Scientist: What is the target, and where does the binder sit on it?

Colleague: It is an anti-sigma factor antagonist from Micromonosporaceae. The binder, an antibody Fv, is modelled against a site of helices and adjoining loops. Every structure and every effect on binding here is a computational judgement of a predicted interface, not a measurement.

Scientist: The target sequence is: MDRGFGVERVVDADRIVVKVRGEIDLMTAGALRDELCDAVKQSPEVVVDLQGVGFLDSTGVRALFDAYRAANELGHRFYVTGAKQWVAKVLDVTGVGKLLAPPA

The starting heavy and light chains are: VH: EVQLVQSGAEVKKPGSSVKVSCKASGGSFDDYVYSWVRQAPGQGLEWMGGIIAFAGIKNYAQKFQGRVTITADESTSTAYMELSSLRSEDTAVYYCARSGIFGVGPAIWGQGTLVTVSS VL: NFMLTQPHSVSESPGKTVTISCTRSSGSIGERPVYWYQQRPGSAPTTVIYRDDERPSGVPDRFSGSIDSSSNSASLTISGLKTEDEADYYCQSTGKTATDLVFGGGTKLTVL

Computed backbone of the complex, before any changes:
């Protein structure tokens, strides 16, 4: 896998945890969106673990937002965890990170 | 490749409103930030506000808060800026610009729209 | 918020090198990517540098950008200066959010 992009799905009780690694950009954002939207259809709760993600651009933010929107249309929960450094900064400055925060 | 085409020049009276359009072609519209920047005659570039198209998240410069409305229409790939309560000092060229978050790629500018406010 | 300060004007002869500075008033210049725009009279701005030092396709390699953290500034350098380089040049960074643009006041480059 060029750029180290990968997705691992883990079923944990009544939720799906999607562990993402590598870089999320124009080359990989489509694949990520498709994986997340599929997980959203299959589970009432989807958690995206971003610990392994080193880069995120606007196409990646869009992919996360599209899955969030799909989850909301189904009444499902969707949020992200583990964003670090660059990725956390991108989510913060766009304001999208607040939408994707774990439930209180 | 990507082009931003703005609506044509307008002449307006004080107290009226103007709505300028900015149509994007040659790529995904929703993945970008669209910014509105104006330039009064002989002056520099002044940021008015912007929108993250896919999320509808928008921010405005304090100077224009309450007078400016920025929107995006995904179905037509068009961003809009409306400025109300026009005054003569609002006479300027109004630009839209598209950019990625933290600079994946260069900013792309529209051709500009001259708005003249005269009594 | 912060301000970006540019010299009002610079001039230089064809074939020489000019550097236009862009100094940030507070916070680190390296915190946010810096863009440089060229604007010829009567025309829209065009990007000559993005993300500090990257050139868009079609921009000659005699245009270069750099960051100097010690002076808290960005610079646009134009080598091999040509008369067609005569234009206004603006630096731009971003503020607190991805939508907030901060422009320098602009620099008029005259090629004599």
């Amino acid at each position: 896998m060029d750029r180290g992009f990968g997705v691992e799905r883990v079923v944990d009780a009544d939720r799906i945890v999607v562990k993402v690694r590598g870089e999320i950009d124009l080359m990989t954002a489509g694949a990520l969106r498709d994986e997340l939207c599929d997980a959203v259809k299959q589970s009432p709760e989807v958690v995206v673990d971003l610990q392994g993600v080193g880069f995120l651009d606007s196409t990646g933010v869009r992919a996360l937002f599209d899955a969030y929107r799909a989850a909301n249309e189904l009444g499902h929960r969707f949020y992200v965890t583990g964003a670090k450094q660059w990725v956390a900064k991108v989510l913060d400055v766009t304001g999208v990170g607040k939408l994707l925060a774990p439930p209180a | 490749e990507v082009q931003l085409v703005q609506s044509g020049a307008e002449v307006k009276k004080p107290g009226s409103s103007v709505k300028v359009s900015c149509k994007a072609s040659g790529g995904s519209f929703d993945d970008y930030v669209y910014s509105w920047v104006r330039q009064a005659p002989g002056q520099g570039l002044e940021w008015m506000g912007g929108i993250i198209a896919f999320a509808g998240i928008k921010n405005y410069a304090q100077k224009f808060q309450g007078r400016v409305t920025i929107t995006a229409d995904e179905s037509t790939s068009t961003a809009y800026m409306e400025l109300s309560s026009l005054r003569s000092e609002d006479t300027a060229v109004y630009y839209c610009a598209r950019s990625g978050i933290f600079g994946v790629g260069p900013a792309i500018w529209g051709q500009g729209t001259l708005v003249t406010v005269s009594s | 918020n912060f301000m970006l300060t540019q010299p009002h004007s610079v001039s230089e002869s064809p074939g020489k090198t000019v550097t236009i500075s862009c100094t940030r008033s507070s916070g680190s210049i390296g915190e946010r990517p810096v863009y440089w725009y060229q604007q010829r009279p009567g025309s829209a701005p065009t990007t000559v540098i993005y993300r500090d030092d990257e050139r868009p396709s079609g921009v000659p390699d005699r245009f270069s950008g750099s960051i100097d953290s010690s002076s808290n500034s960005a610079s646009l350098t134009i080598s091999g200066l040509k008369t067609e380089d005569e234009a206004d040049y603006y630096c731009q960074s971003t503020g607190k959010t991805a939508t907030d643009l901060v422009f320098g006041g602009g620099t008029k480059l005259t090629v004599l």

Numbering runs sequentially along each chain, without an antibody scheme.

The first round pairs heavy F102P with light E31R. Heavy Phe102, in CDR-H3, rests against target Trp86, Lys89, Val90 and Val93, while light Glu31, in CDR-L1, has a backbone hydrogen bond with target Lys89. Does predicted binding get worse or better?

Colleague: Worse, most likely. The variant has no reliable placement on the target. Losing the broad ring and constraining the loop with proline could explain that, though the charge reversal may contribute.

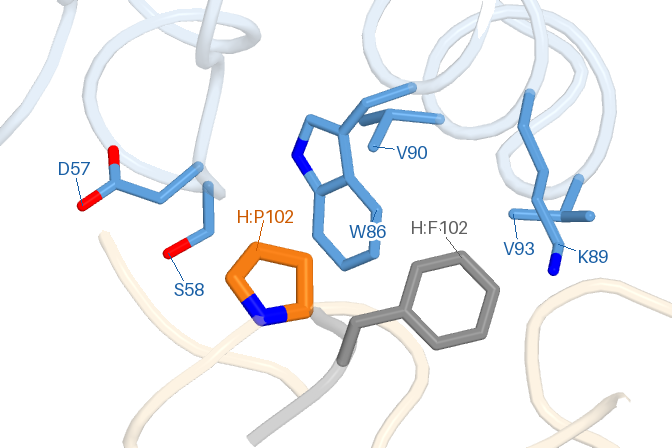
Heavy F102P is overlaid on the earlier pose near target Trp86, Lys89, Val90 and Val93, with the old side chain gray, the new one orange and target residues blue. Each close-up shows one of several predicted models, with close polar atoms joined by dashes; the description keeps to bonds found in a majority of the models.

Scientist: Would heavy F102W alone, enlarging the ring on that same patch, bind more weakly or more strongly than the running best?

Colleague: Probably neither; the predictions are roughly equal, so the start stays. Tryptophan keeps target Trp86, Lys89 and Val93 but loses Val90. Extra bulk apparently adds nothing.

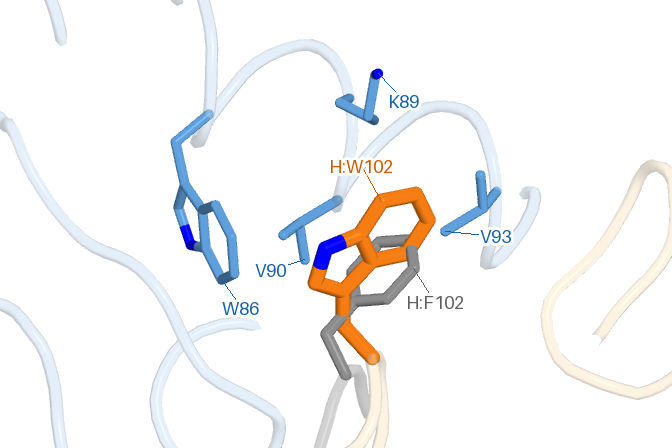
Heavy F102W is shown with target Trp86, Lys89, Val90 and Val93.

Scientist: Heavy I101P and F102S replace that ring and its neighbour Ile101, which touches target Ser58 and Thr94. Is this variant predicted to bind worse than the running best?

Colleague: Yes, worse. No dependable complex emerges, plausibly because CDR-H3 gives up much of its nonpolar surface while proline restricts its backbone.

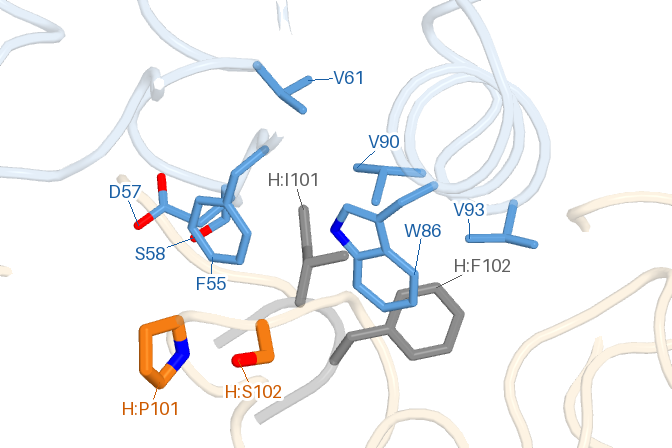
Heavy I101P and F102S appear near target Ser58, Trp86, Val90 and Val93.

Scientist: Next come heavy F54P and light A98T. Heavy Phe54, in CDR-H2, lies against target Val61, Arg62 and Phe65. Light Ala98, in CDR-L3, touches target Val93 and Thr94, with a backbone-to-backbone hydrogen bond to Val93. Is this a poorer binder than the running best?

Colleague: Yes, it is predicted to be poorer, and its position is uncertain. Proline removes an aromatic face from the target helix, a likely cost, but the two mutations cannot be separated.

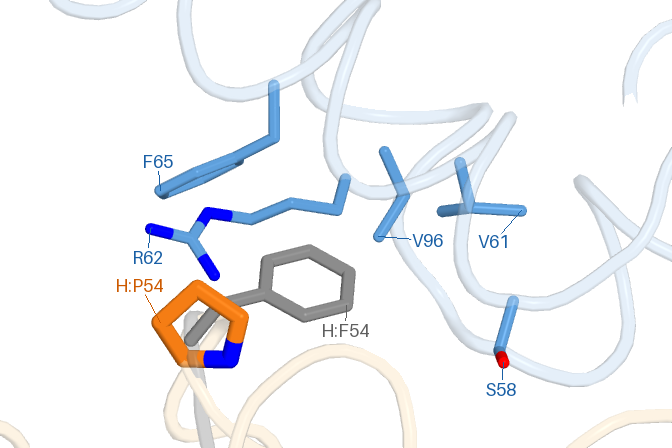
Heavy F54P is overlaid on the earlier pose beside target Val61, Arg62 and Phe65.

Scientist: At those same two contact points, do heavy F54M and light A98Y enhance binding?

Colleague: No, they reduce predicted binding, again without a trustworthy pose. Flexible methionine may substitute poorly for a flat ring, or tyrosine may crowd the backbone hydrogen bond.

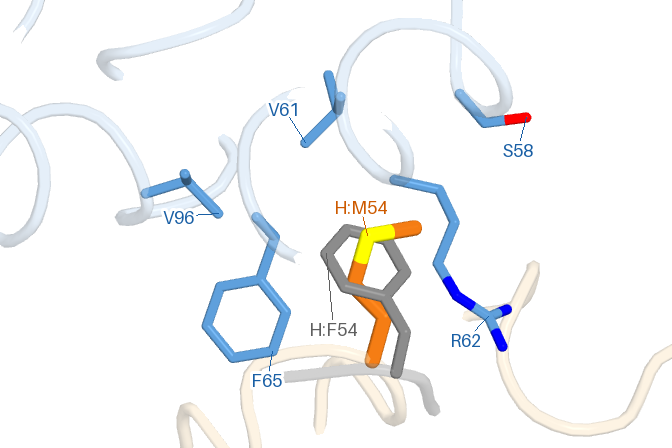
Heavy F54M is shown with target Val61, Arg62, Phe65 and Val96.

Scientist: Heavy F54Q changes that ring again, alongside heavy D31Q. Heavy Asp31, in CDR-H1, has a salt bridge to target Arg62 and a backbone hydrogen bond to Ser58. Does modelled binding get worse or better?

Colleague: Worse, most likely, so the start remains the running best. The new contacts are unresolved, but removing both a charge and a ring probably loosens the hold around target Arg62.

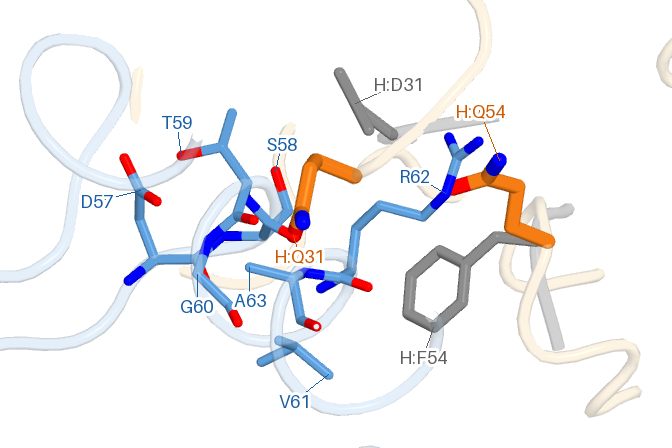
Heavy D31Q and F54Q are overlaid on the earlier pose near target Ser58, Val61 and Arg62.

Scientist: Now take heavy D30S and F102L. Heavy Asp30 leans on target Arg62 and forms a salt bridge with it, and heavy Phe102 covers the patch around target Val90. Would binding be weaker or stronger than for the running best?

Colleague: Far stronger, by prediction, and both mutations carry forward. Heavy Ser30 only grazes target Arg62, while leucine keeps the ring's partners. Heavy Ile101 gains target Val90, and heavy Val104 gains target Phe55 and Trp86. The smaller leucine may let CDR-H3 settle closer, though neither mutation is tested alone.

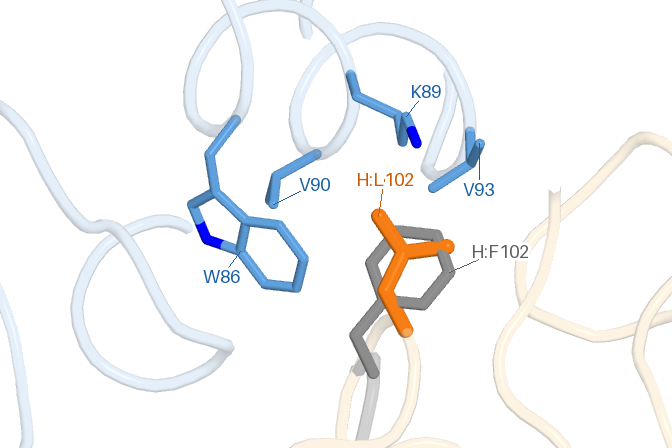
Heavy F102L is shown with target Trp86, Lys89, Val90 and Val93.

Scientist: Heavy V104E puts a charge where that valine meets target Phe55 and Trp86. Is it worse at binding than the running best?

Colleague: No, it is predicted to be better and becomes the running best. The glutamate has no stable target contact. Heavy Ile57 picks up target Gly95, Val96 and Leu99, while heavy Asp31 loses target Ser58 and Thr59, and heavy Phe54 loses target Val61. The binder may shift, but these contacts do not clearly explain the gain.

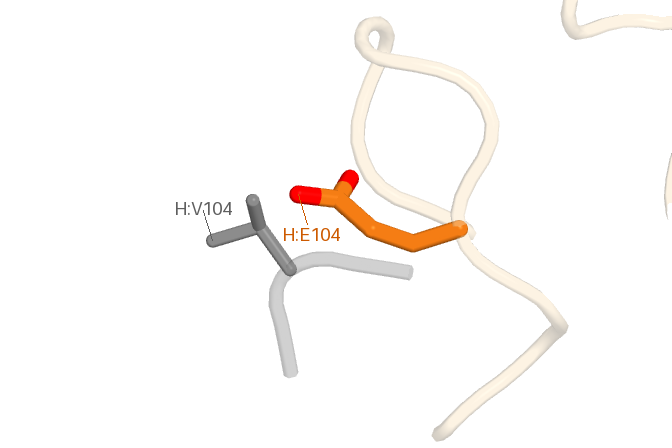
Heavy V104E is shown with the old binder overlaid on the new pose and no target residue near enough to draw.

Scientist: The next round combines heavy F54L and light T97A. Heavy Phe54 now contacts target Arg62, Phe65 and Val96, and light Thr97 brushes target Asp92 and Val93. Is this a poorer binder than the running best?

Colleague: Yes, poorer in the prediction. Leucine keeps target Arg62 and Phe65 but misses Val96. Light Ala97 skims target Val93, and light Ala98 gains packing there. Leucine may cover this surface less fully than a ring does.

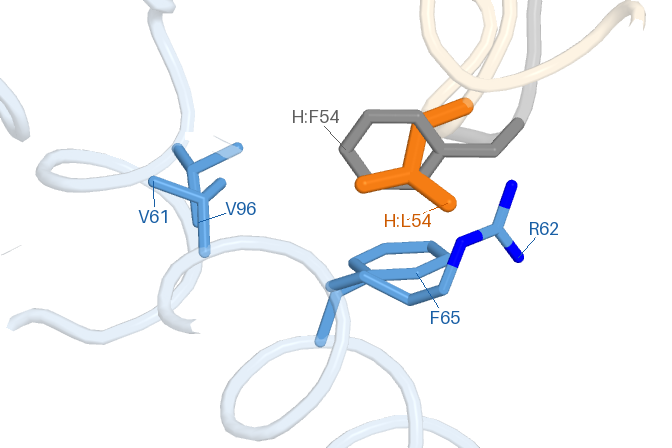
Heavy F54L appears beside target Val61, Arg62, Phe65 and Val96.

Scientist: Heavy Ser30 hardly reaches target Arg62, while heavy Ile101 now sits against target Ser58, Val61 and Thr94. Do heavy S30L and I101E enhance binding?

Colleague: No, predicted binding falls sharply. Leucine rests on target Arg62, glutamate hydrogen-bonds to target Ser58, including its backbone, and heavy Phe54 and Leu102 gain target Val61. However, the glutamate lies close to target Asp57. Like-charge repulsion and the loss of isoleucine's packing probably outweigh the additions.

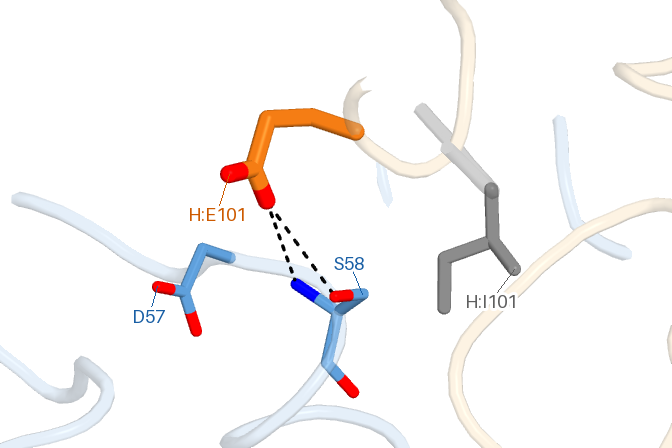
Heavy I101E is shown near target Asp57 and Ser58, with the old binder overlaid on the new pose.

Scientist: Light Lys96 and Thr97 both make only glancing contact with target Asp92 and Val93. Does predicted binding get worse or better with light K96R and T97L?

Colleague: Most likely neither, so they are not kept. Arginine forms a salt bridge with target Asp92, and leucine merely brushes Asp92, Val93 and Gly95. The bridge may only repay the cost of pulling water from its charges.

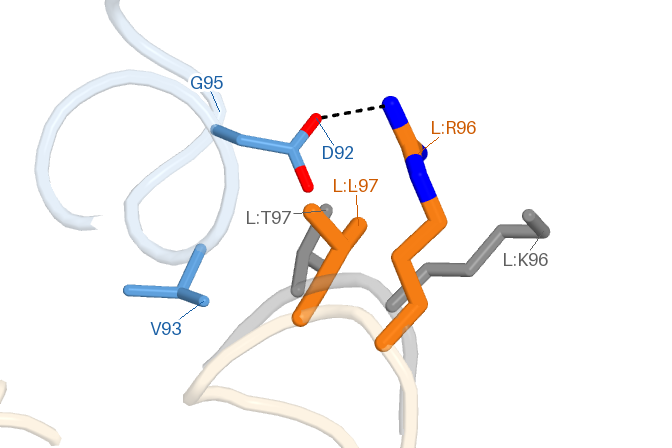
Light K96R and T97L appear with target Asp92, Val93 and Gly95.

Scientist: Heavy S30E and F54A replace the serine near target Arg62 and the ring on target Arg62, Phe65 and Val96. Would this bind more weakly or more strongly than the running best?

Colleague: Far more weakly, the prediction suggests, with no credible pose. Alanine probably leaves a gap that an acid at heavy position 30 cannot offset.

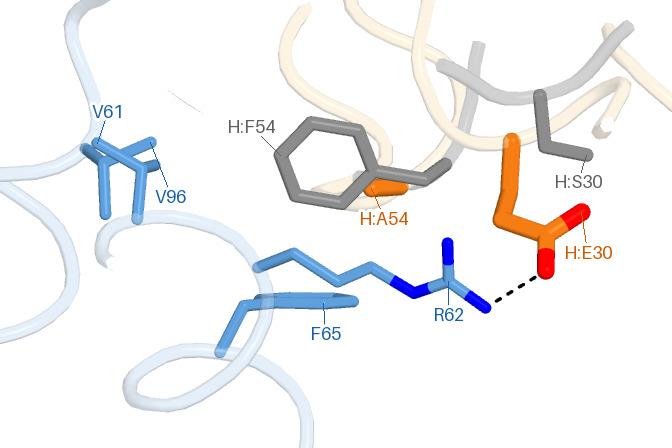
Heavy S30E and F54A are shown with target Val61, Arg62, Phe65 and Val96.

Scientist: Is heavy F54Q alone, replacing that same ring, worse at binding than the running best?

Colleague: Yes, it is computed to be far worse, and it cannot be placed reliably. This isolates heavy position 54, where a polar amide apparently cannot replace aromatic packing.

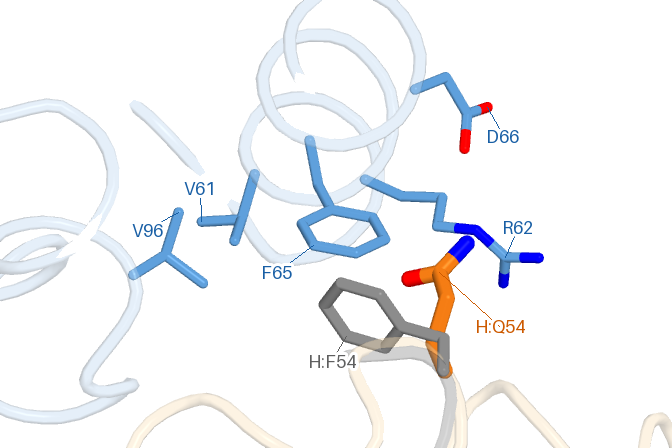
Heavy F54Q is overlaid on the earlier pose near target Arg62, Phe65 and Val96.

Scientist: Heavy Leu102 now contacts target Asp57 and Val90, and light Thr97 still grazes target Asp92 and Val93. Do heavy L102E and light T97A make a poorer binder than the running best?

Colleague: No, an equivalent one by prediction, so the running best stands. Glutamate hydrogen-bonds to the backbone of target Ser58 and lies against Trp86 and Val90, while alanine skims Val93. Heavy Phe54 gains target Val61 and light Ala98 gains packing on target Val93, but heavy Ile57 loses target Leu99. These exchanges seem to cancel.

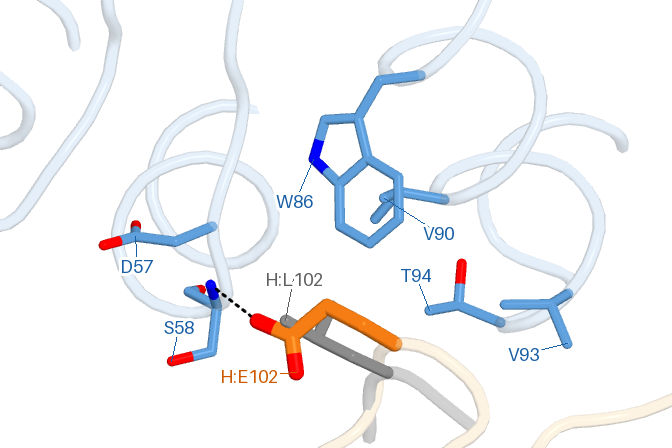
Heavy L102E appears with target Asp57, Ser58, Trp86 and Val90.

Scientist: Light T97I and A98V change that threonine and the alanine whose backbone bonds to target Val93. Do they enhance binding?

Colleague: Yes, they enhance predicted binding and join the running best. Both side chains press against target Val93, and the backbone bond survives. Heavy Phe54 regains target Val61 and heavy Glu104 hydrogen-bonds to target Ser58, although heavy Ile101 loses target Thr94. Together, the branched nonpolar residues probably enclose Val93 better.

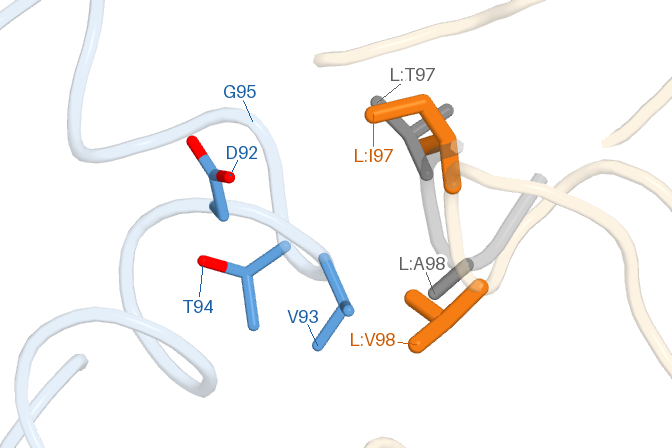
Light T97I and A98V are shown with target Asp92, Val93, Thr94 and Gly95.

Scientist: Heavy Ile57, in CDR-H2, lies on target Gly95, Val96 and Leu99, while heavy Gly105, in CDR-H3, has no consistent target contact. Does predicted binding get worse or better with heavy I57R and G105D?

Colleague: Worse, most likely. Arginine trades that packing for a hydrogen bond to the backbone of target Gly95, and aspartate finds no steady partner. Lost nonpolar contact may be responsible, or replacing glycine may strain the loop.

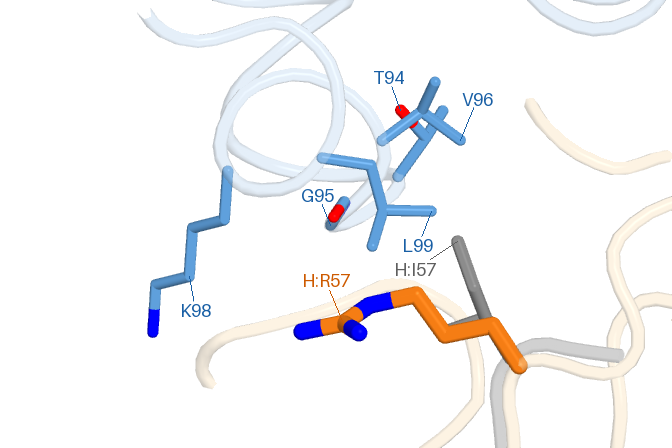
Heavy I57R appears beside target Gly95, Val96 and Leu99.

Scientist: Which design ranks best overall?

Colleague: The one with heavy D30S, F102L and V104E plus light T97I and A98V. It is predicted to bind far better than the start, with a confidently modelled interface.

Its sequences are: VH: EVQLVQSGAEVKKPGSSVKVSCKASGGSFSDYVYSWVRQAPGQGLEWMGGIIAFAGIKNYAQKFQGRVTITADESTSTAYMELSSLRSEDTAVYYCARSGILGEGPAIWGQGTLVTVSS VL: NFMLTQPHSVSESPGKTVTISCTRSSGSIGERPVYWYQQRPGSAPTTVIYRDDERPSGVPDRFSGSIDSSSNSASLTISGLKTEDEADYYCQSTGKIVTDLVFGGGTKLTVL

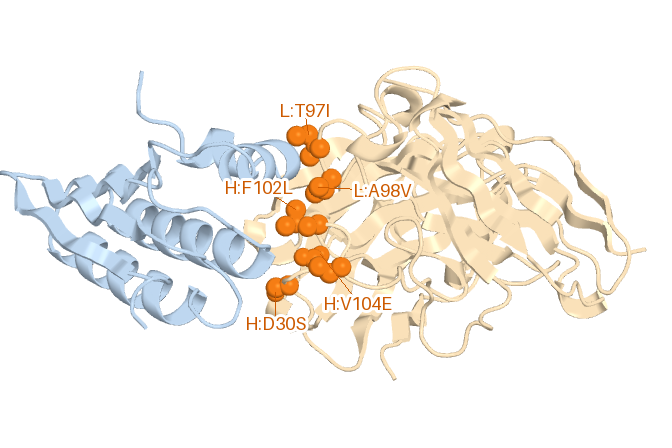
The whole final complex shows the target in pale blue and the binder in pale orange, with side chains that differ from the start as orange spheres.

Scientist: What does this target want from a binder?

Colleague: The predictions favor a largely nonpolar interface. The clearest preference is heavy Phe54 against target Val61, Arg62 and Phe65, since every variant replacing it fares worse. They also favor heavy Ile57 over target Gly95, Val96 and Leu99, and branched nonpolar residues at light 97 and 98 around target Val93, with the backbone hydrogen bond intact. Heavy Ile52 and Ala55 and light Arg32 add packing but are never varied.

In CDR-H3, they favor isoleucine at heavy 101, leucine at 102 and glutamate at 104, though position 102 tolerates quite different side chains. Heavy Asp31 retains the salt bridge to target Arg62, and serine suffices at heavy 30.

They disfavor an acid at heavy 101 beside target Asp57 and, on the evidence of paired mutations only, prolines at the contacting heavy positions tried and arginine at heavy 57. An added hydrogen bond or salt bridge does not by itself ensure better predicted binding.